The target, an Rrf2 family transcriptional regulator from the Bacteroidota/Chlorobiota group, had the sequence: MFQFSKKVEYALIAIRHMTVGHRGQIYTTKEISDKYQLPYELLAKIMQKLVKQHFILSYQGVNGGYVLSRNPAEIRVSEVINAIEGKSAVTIVACEAGTPDDCNIHTTCTIKNPLIKLQTNINKVLDELTVLEMFS

The starting design, a 92-residue minibinder, had the sequence: DPFVEDIYNLVEDPKVKKEFKKVFKKALKLFKKMGYKDALDKAKRFLNIVKMEVNLAKFKSKRKGGSGKMSAKEFKKLVKKHKPSILAEVLQ

Predicted complex (target, then binder):
């Protein structure tokens, strides 16, 4: 069964919330957490990951928070998933998560090539979909 | 200022980065002249929106088979084109 993690779902919720406002608007973790009933501390960590990957910028001070840094029309869904999960958007083959050194039989494993093809095709779909298109 | 430096660090071309710095200074002077107590905050928002327009233009260019790069001349033209709408958005 294929599902986005809670972290990915919350990241997409935050980006969508920031997309529907005007581009200069500042958003806080608390505002988003309260509106969508999301766990505050998990959302705070997610927002930090989104800053690190330049989807949002941190705005400091008393009226601080976050501003959107990228137009949702140029953000791929796979980029958001990768920012939250660290690697490919969808991982089916465990050895693919690391280097060849993580699996001593990866060069001769006959069942992993078909699974890698499936993973690649699913990730290609997510690469072709923008955040704006997903929420249209 | 960390917010402004983060925006500058996202700009790879030194000539375009220099133009970004000019845009920020001009926006700050404008908002101060208009009497806004939060002129610095408004100028930061202006700069971020300019950066977003630049990145969108580069993205669209790359999708059409272009280089996805922007010269300083193209940057100035884009800012002139979008300045009225960006000002309106910041002043809402």
């Amino acid at each position: 069964m294929f599902q986005f993690s809670k972290k990915v779902e919350y990241a997409l919720i935050a980006i969508r919330h920031m997309t529907v406002g005007h581009r200069g608007q500042i958003y806080t973790t608390k505002e988003i957490s309260d509106k969508y009933q999301l766990p505050y501390e998990l959302l705070a960590k997610i927002m930090q990951k989104l800053v690190k990957q330049h989807f949002i910028l941190s705005y400091q001070g008393v009226n601080g928070g976050y501003v959107l840094s990228r137009n949702p029309a140029e953000i791929r869904v796979s980029e958001v998933i990768n920012a939250i999960e660290g690697k490919s958007a969808v991982t089916i083959v465990a050895c693919e998560a690391g280097t060849p050194d993580d699996c001593n039989i990866h060069t001769t494993c006959t069942i992993k090539n078909p699974l890698i093809k499936l993973q690649t095709n699913i990730n290609k779909v997510l690469d072709e979909l923008t955040v704006l298109e997903m929420f249209s | 200022d960390p917010f402004v430096e983060d925006i500058y660090n996202l700009v790879e071309d030194p000539k375009v980065k220099k133009e970004f710095k000019k845009v920020f200074k001009k926006a700050l002077k404008l908002f101060k002249k208009m009497g806004y107590k939060d002129a610095l905050d408004k100028a930061k928002r202006f700069l971020n929106i300019v950066k977003m327009e630049v990145n969108l233009a580069k993205f669209k260019s790359k999708r059409k088979g272009g280089s996805g790069k922007m010269s300083a001349k193209e940057f100035k033209k884009l800012v002139k084109k979008h300045k009225p709408s960006i000002l309106a958005e910041v002043l809402q």

The site comprised the target's strand residues Leu57, Tyr59, Val67 and Leu68, together with loops bearing Arg23, Gly24, His54 and the stretch from Ser69 to Glu74. Binder helix 1 met the strands and His54, helix 3 ran across the site, and helix 4 reached Arg23. All structures and binding effects described here were computed rather than measured. Each variant carried one binder mutation and was compared with the baseline, the best design up to that point.

Mutation of Glu89 to Tyr, in helix 4, was predicted to diminish binding greatly. Glu89 had formed a salt bridge with target Arg23 and a hydrogen bond to its backbone, whereas the variant could not be placed reliably on the target. Losing the negative charge beside that arginine was a likely cause.

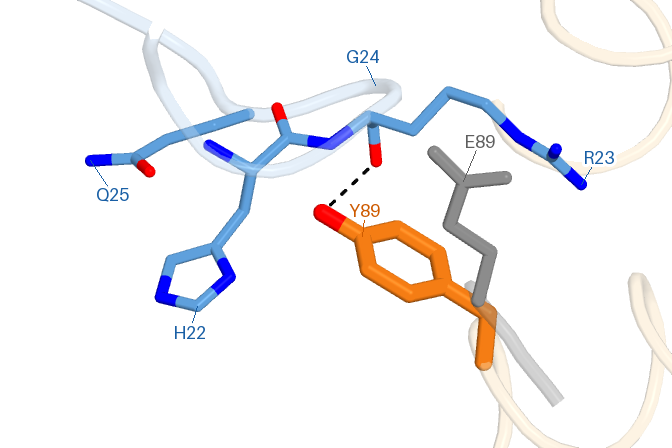
Glu89 to Tyr near target Arg23 and Gly24, with the old side chain in gray, the new one in orange and target residues in blue. Dashes in these pictures mark polar contacts in a single prediction; the discussion ignores those that don't recur across predictions.

With Asn48 changed to Val in helix 3, the modelled interaction became stronger. Asn48 had hydrogen-bonded to the backbone of target Leu68, while valine rested against target Ser69. Binder Arg45 gained a hydrogen bond to the target's Arg23 backbone as Glu89 lost its own, binder Asn55 reached target Glu74, and binder Lys51 lost its hydrogen bonds to target Ser69. A compact nonpolar side chain may have let the helix settle more favorably. This variant became the baseline.

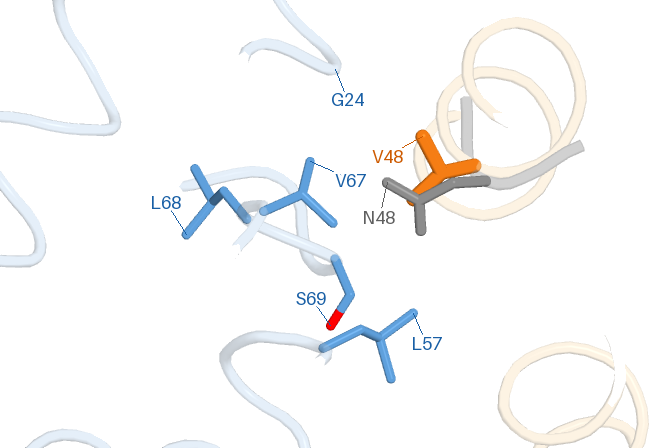
Asn48 to Val beside target Val67, Leu68 and Ser69.

The Arg45 to Glu variant, also in helix 3, scored far below the baseline. Arg45 had lain against target Gly24 while bonding to the neighboring Arg23 backbone, and no dependable complex emerged without it. Glutamate cannot replace arginine as a hydrogen-bond donor, which may explain the loss.

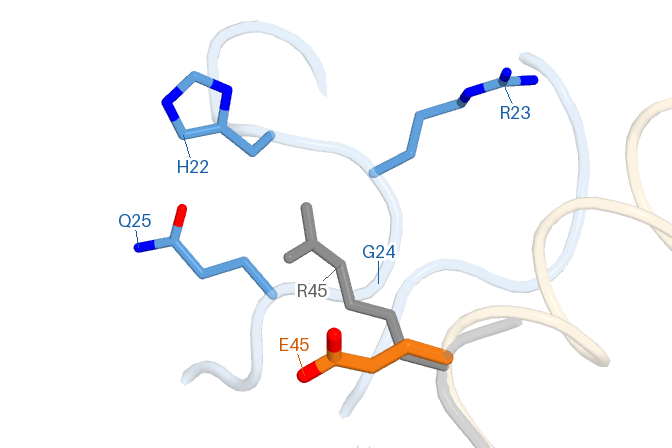
Arg45 to Glu near target Arg23 and Gly24, with the variant overlaid on the baseline pose.

Changing Asn55 to Val, further along helix 3, made the modelled interaction much weaker. Asparagine had touched target Glu74, but with valine the binder's position became uncertain. A polar amide plausibly suited this acidic neighbor better than a branched hydrocarbon did.

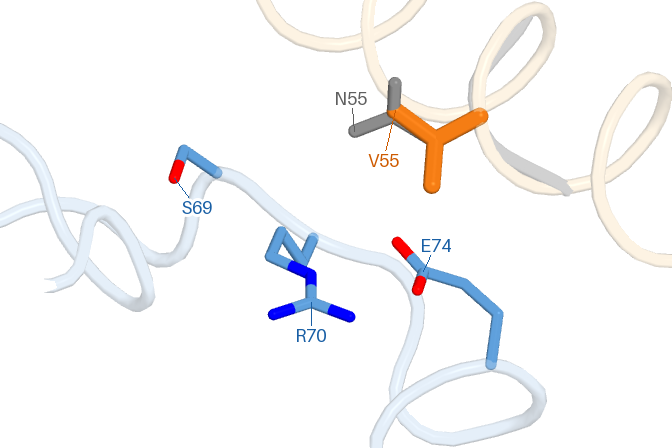
Asn55 to Val near target Ser69 and Glu74, with the variant overlaid on the baseline pose.

In helix 1, Phe3 to Gly was expected to give a far weaker binder. The phenyl ring had covered target Leu57, Tyr59 and Val67, and its removal left no well-defined binding mode. Glycine offered nothing to this hydrophobic patch and may also have loosened the helix.

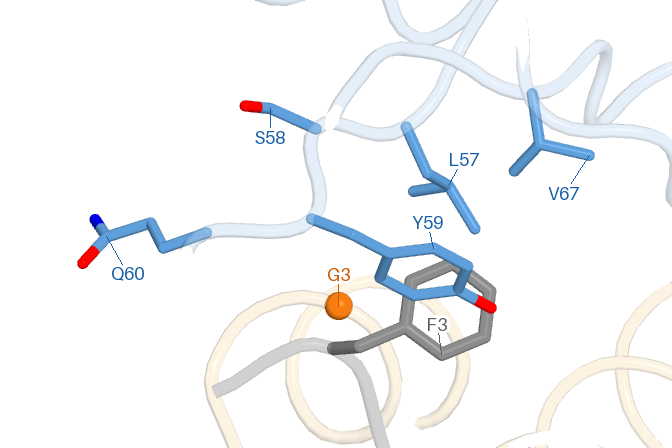
Phe3 to Gly beside target Leu57, Tyr59 and Val67.

Mutation of Met52 to Gln, in helix 3, was predicted to boost binding. Methionine had contacted target Arg23 and Leu68 through Asn71 without hydrogen bonding. Glutamine stayed against target Arg70 and Asn71 and bonded to the Leu68 backbone, while binder Val48 moved from target Ser69 to Val67. The amide probably helped by satisfying the backbone that binder Asn48 had once engaged. Gln52 joined Val48 in the baseline.

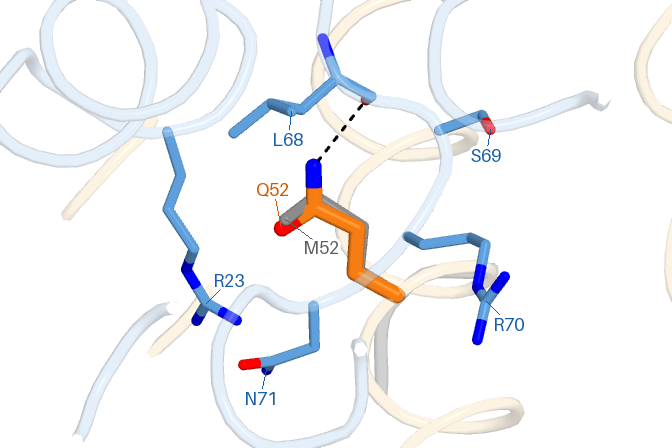
Met52 to Gln beside target Leu68, Arg70 and Asn71.

The Phe3 to Trp variant scored far below this baseline. The packing against target Leu57, Tyr59 and Val67 gave way to an unreliable placement. Although aromatic, the fused rings of tryptophan may have been too large for the space.

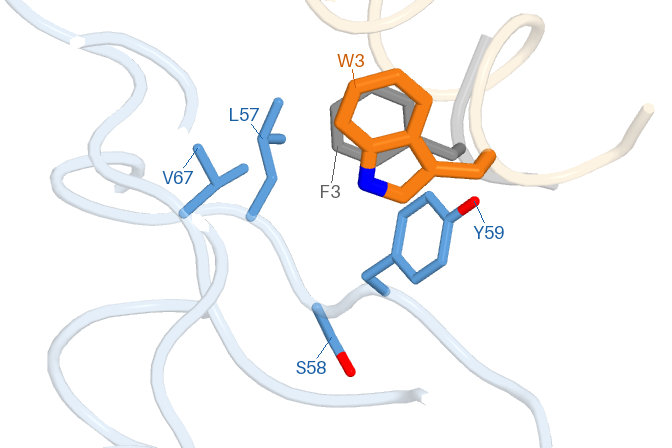
Phe3 to Trp beside target Leu57, Tyr59 and Val67.

Shortening Glu89 to Asp left predicted binding essentially unchanged. Aspartate preserved the salt bridge with target Arg23, suggesting that charge mattered more than length here. New hydrogen bonds from binder Ser85 to target Arg23 and from binder Gln92 to target His22 brought no evident advantage, and the baseline kept Glu89.

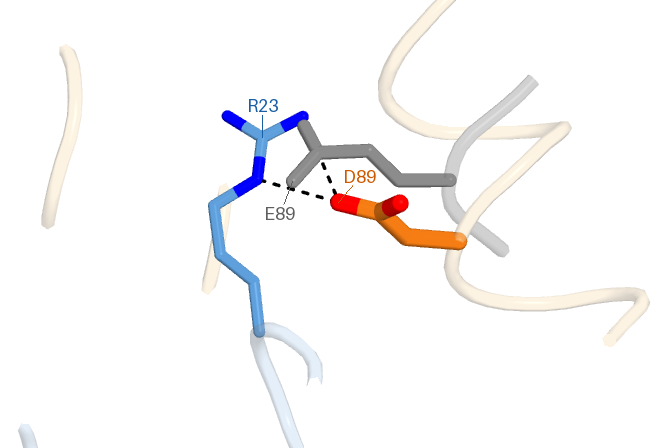
Glu89 to Asp beside target Arg23.

Replacing Phe3 with Leu greatly weakened the modelled interaction. No convincing arrangement replaced the ring's contacts with target Leu57, Tyr59 and Val67. Hydrophobicity alone appeared insufficient, perhaps because leucine lacks a broad, flat face.

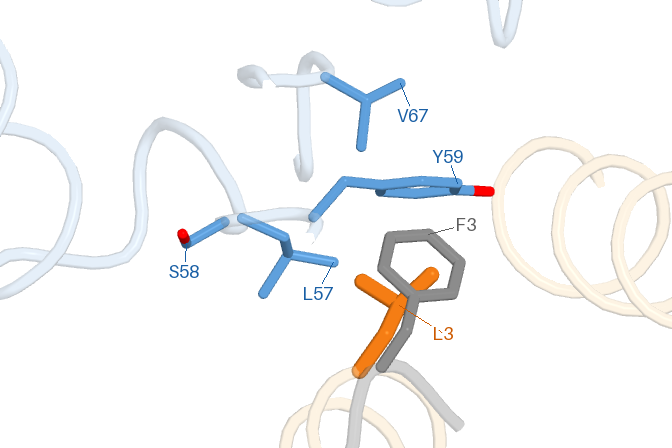
Phe3 to Leu beside target Leu57, Tyr59 and Val67.

Phe3 to Lys was predicted to diminish binding sharply. The binder had no clear position on the target, probably because a flexible, charged side chain was a poor substitute for a ring on the largely nonpolar strand surface.

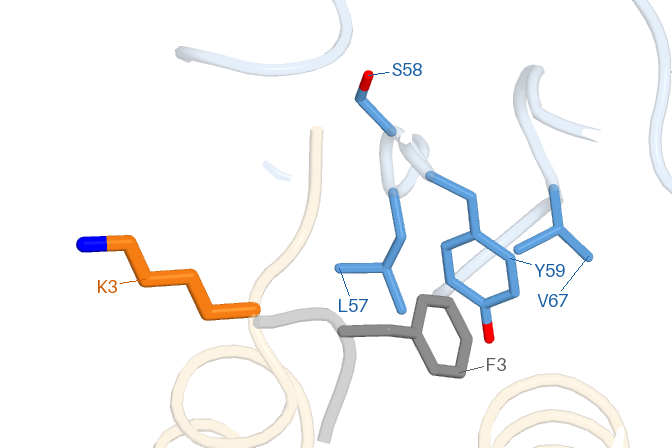
Phe3 to Lys beside target Leu57, Tyr59 and Val67.

The Lys51 to Leu variant, in helix 3, was expected to be a stronger binder. In the baseline model, Lys51 had regained its hydrogen bond to the backbone of target Ser69. Leucine packed against that serine instead, and binder Asn55 took up a bond to its backbone. The exchange appeared to add nonpolar contact while keeping the backbone paired. Leu51 was carried forward with Val48 and Gln52.

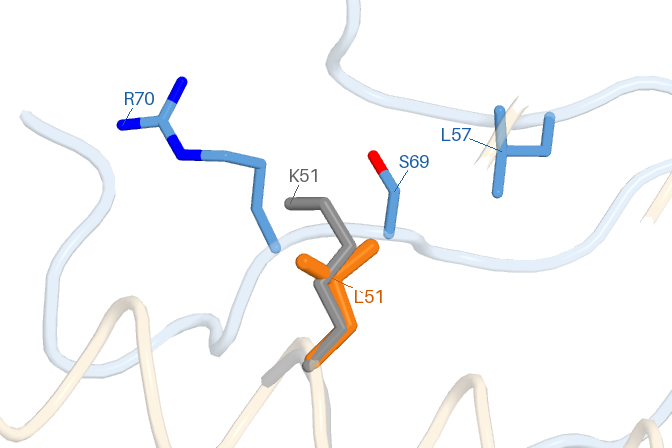
Lys51 to Leu beside target Leu57, Ser69 and Arg70.

With Leu51 changed to Asp, the design scored far below the new baseline. Aspartate left target Ser69 to hydrogen-bond with target Tyr59, and the binder shifted. Binder Phe3 exchanged target Leu57 and Val67 for Ile26 and Asn63, and binder Pro2 lost target Gln60. The new bond seemingly could not compensate for displacing the ring from its patch.

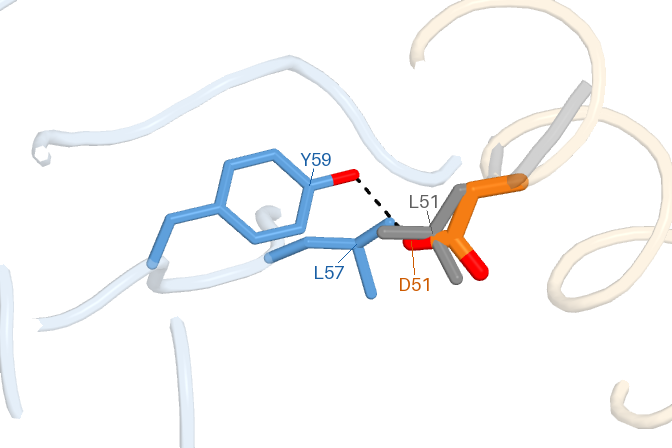
Leu51 to Asp near target Leu57 and Tyr59, with the old binder overlaid on the new pose.

Mutation of Gln52 to Lys made the modelled interaction far weaker. Glutamine had bonded to the target's Leu68 backbone and lain along Ser69, Arg70 and Asn71, whereas lysine yielded no trustworthy complex. Loss of the amide and a positive charge near target Arg23 and Arg70 could both have contributed.

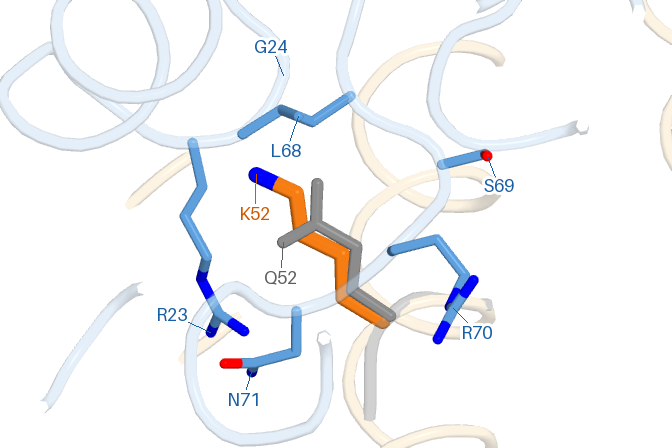
Gln52 to Lys near target Arg23, Leu68 and Arg70, with the variant overlaid on the baseline pose.

The Phe3 to Tyr variant scored about level with the baseline. Tyrosine covered target Leu57, Tyr59 and Val67 just as phenylalanine had. Taken with the glycine, tryptophan, leucine and lysine results, this suggested a need for a single six-membered aromatic ring. The hydroxyl offered no apparent benefit, and Phe3 was retained.

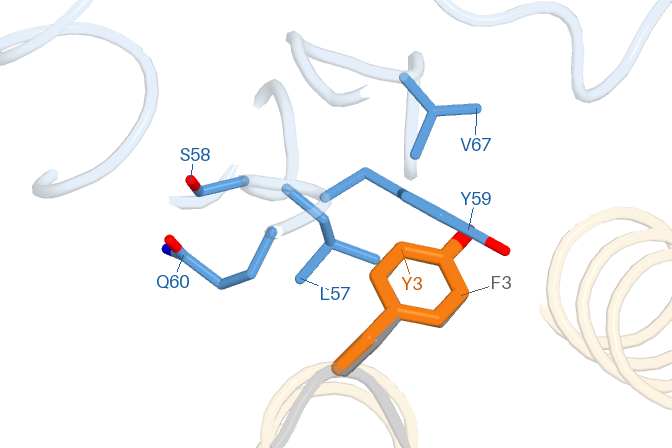
Phe3 to Tyr beside target Leu57, Tyr59 and Val67.

Reverting Gln52 to Met was predicted to diminish binding. Methionine touched target Arg23, Leu68 and Ser69 but lost the backbone hydrogen bond, and binder Val48 replaced Leu51 against target Ser69. The result supported a role for the glutamine amide in this background too.

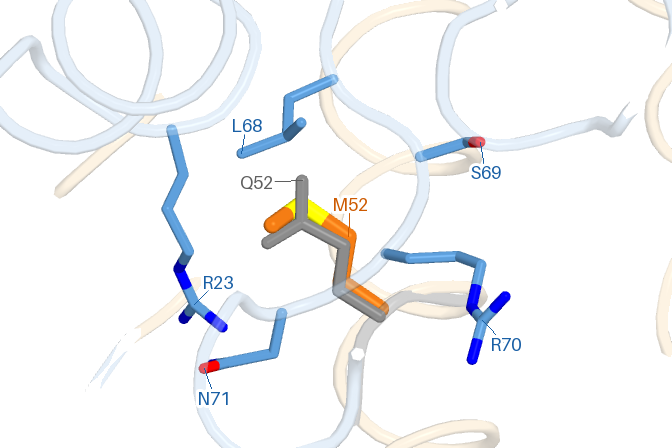
Gln52 to Met beside target Arg23, Leu68 and Ser69.

Changing Val48 to Phe was expected to produce a much weaker binder. Valine had fitted against target Val67, but the variant could not be positioned with any certainty. The ring was probably too bulky for the gap between helix 3 and the target strand.

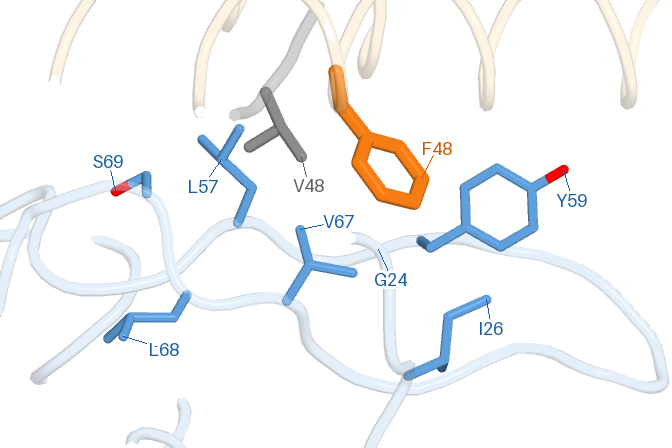
Val48 to Phe among target Leu57, Val67, Leu68 and Ser69.

When Leu56 was mutated to Lys in helix 3, the modelled interaction became weaker. Leucine had nestled against target Asn71, Ala73 and Glu74, whereas lysine only grazed Asn71. Binder Arg45 also lost target Arg23 and Gly24, although binder Ile49 and Gln52 gained contacts with that glycine. Leucine's branched, nonpolar end apparently covered the loop better than a charged chain did.

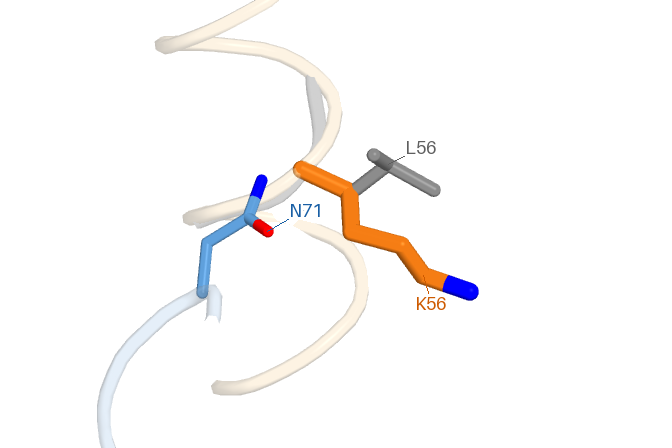
Leu56 to Lys near target Asn71, with the old binder overlaid on the new pose.

The Leu51 to Tyr variant scored far below the baseline. Tyrosine still lay against target Ser69, but binder Asn55 lost its hydrogen bond to that residue's backbone. The larger ring may have disturbed the local fit, though the contacts did not fully explain so large a drop.

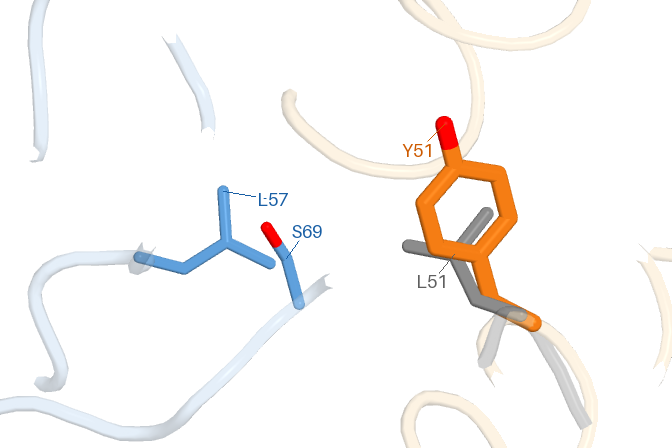
Leu51 to Tyr beside target Leu57 and Ser69.

Gln52 to Ile was predicted to diminish binding greatly. Isoleucine contacted target Arg23, Ser69 and Asn71 but could not bond to the Leu68 backbone. Binder Leu51, Asn55 and Leu56 also lost their packing against target Ser69, Glu74 and Ala73, respectively. Branching close to the main chain may have unseated these neighbors, which would explain why isoleucine cost more than methionine.

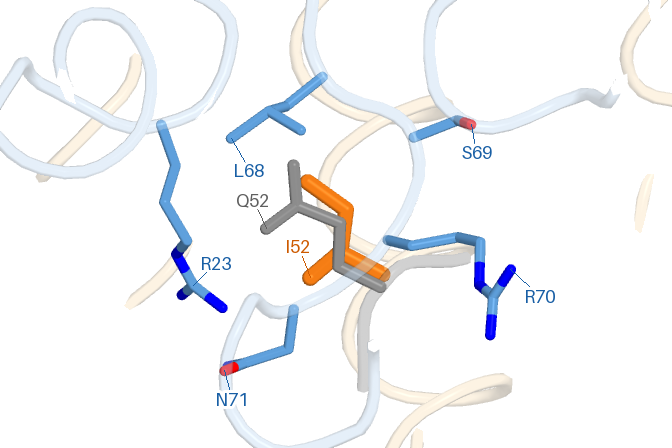
Gln52 to Ile beside target Arg23, Leu68, Ser69 and Asn71.

The best design combined Asn48 to Val, Lys51 to Leu and Met52 to Gln. Its interface was predicted with confidence, and it was expected to be a far stronger binder than the starting design. Its sequence was: DPFVEDIYNLVEDPKVKKEFKKVFKKALKLFKKMGYKDALDKAKRFLVIVLQEVNLAKFKSKRKGGSGKMSAKEFKKLVKKHKPSILAEVLQ

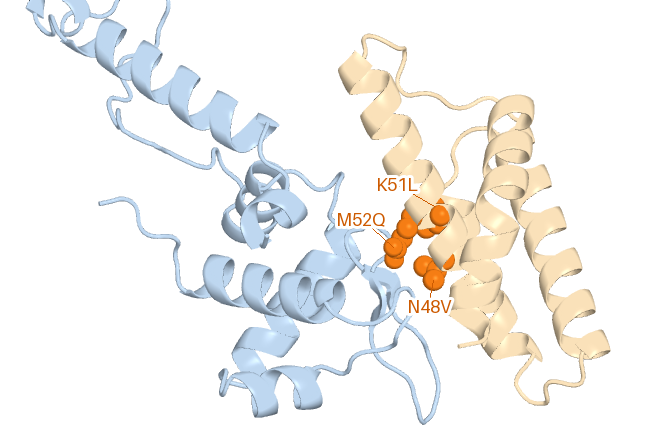
The final complex, with the target in pale blue, the binder in pale orange and the mutated side chains Val48, Leu51 and Gln52 as orange spheres.

Overall, the predictions favored a binder with Phe or Tyr at position 3, covering target Leu57, Tyr59 and Val67. Along helix 3 they favored modestly sized aliphatic side chains: Val48 against target Val67, Leu51 against target Ser69, and Leu56 against target Asn71, Ala73 and Glu74. Interspersed polar residues paired with the target backbone, with binder Arg45, Gln52 and Asn55 engaging target Arg23, Leu68 and Ser69, respectively. An acidic residue at binder position 89, either Glu or Asp, complemented the charge of target Arg23.

The predictions disfavored a nonaromatic or oversized residue at binder position 3, aromatic bulk at 48 or 51, and the charged residues tried at 51, 52 and 56. They also argued against reversing the charge at 45, replacing the acid at 89 with tyrosine, or exchanging the amides at 52 and 55 for nonpolar side chains.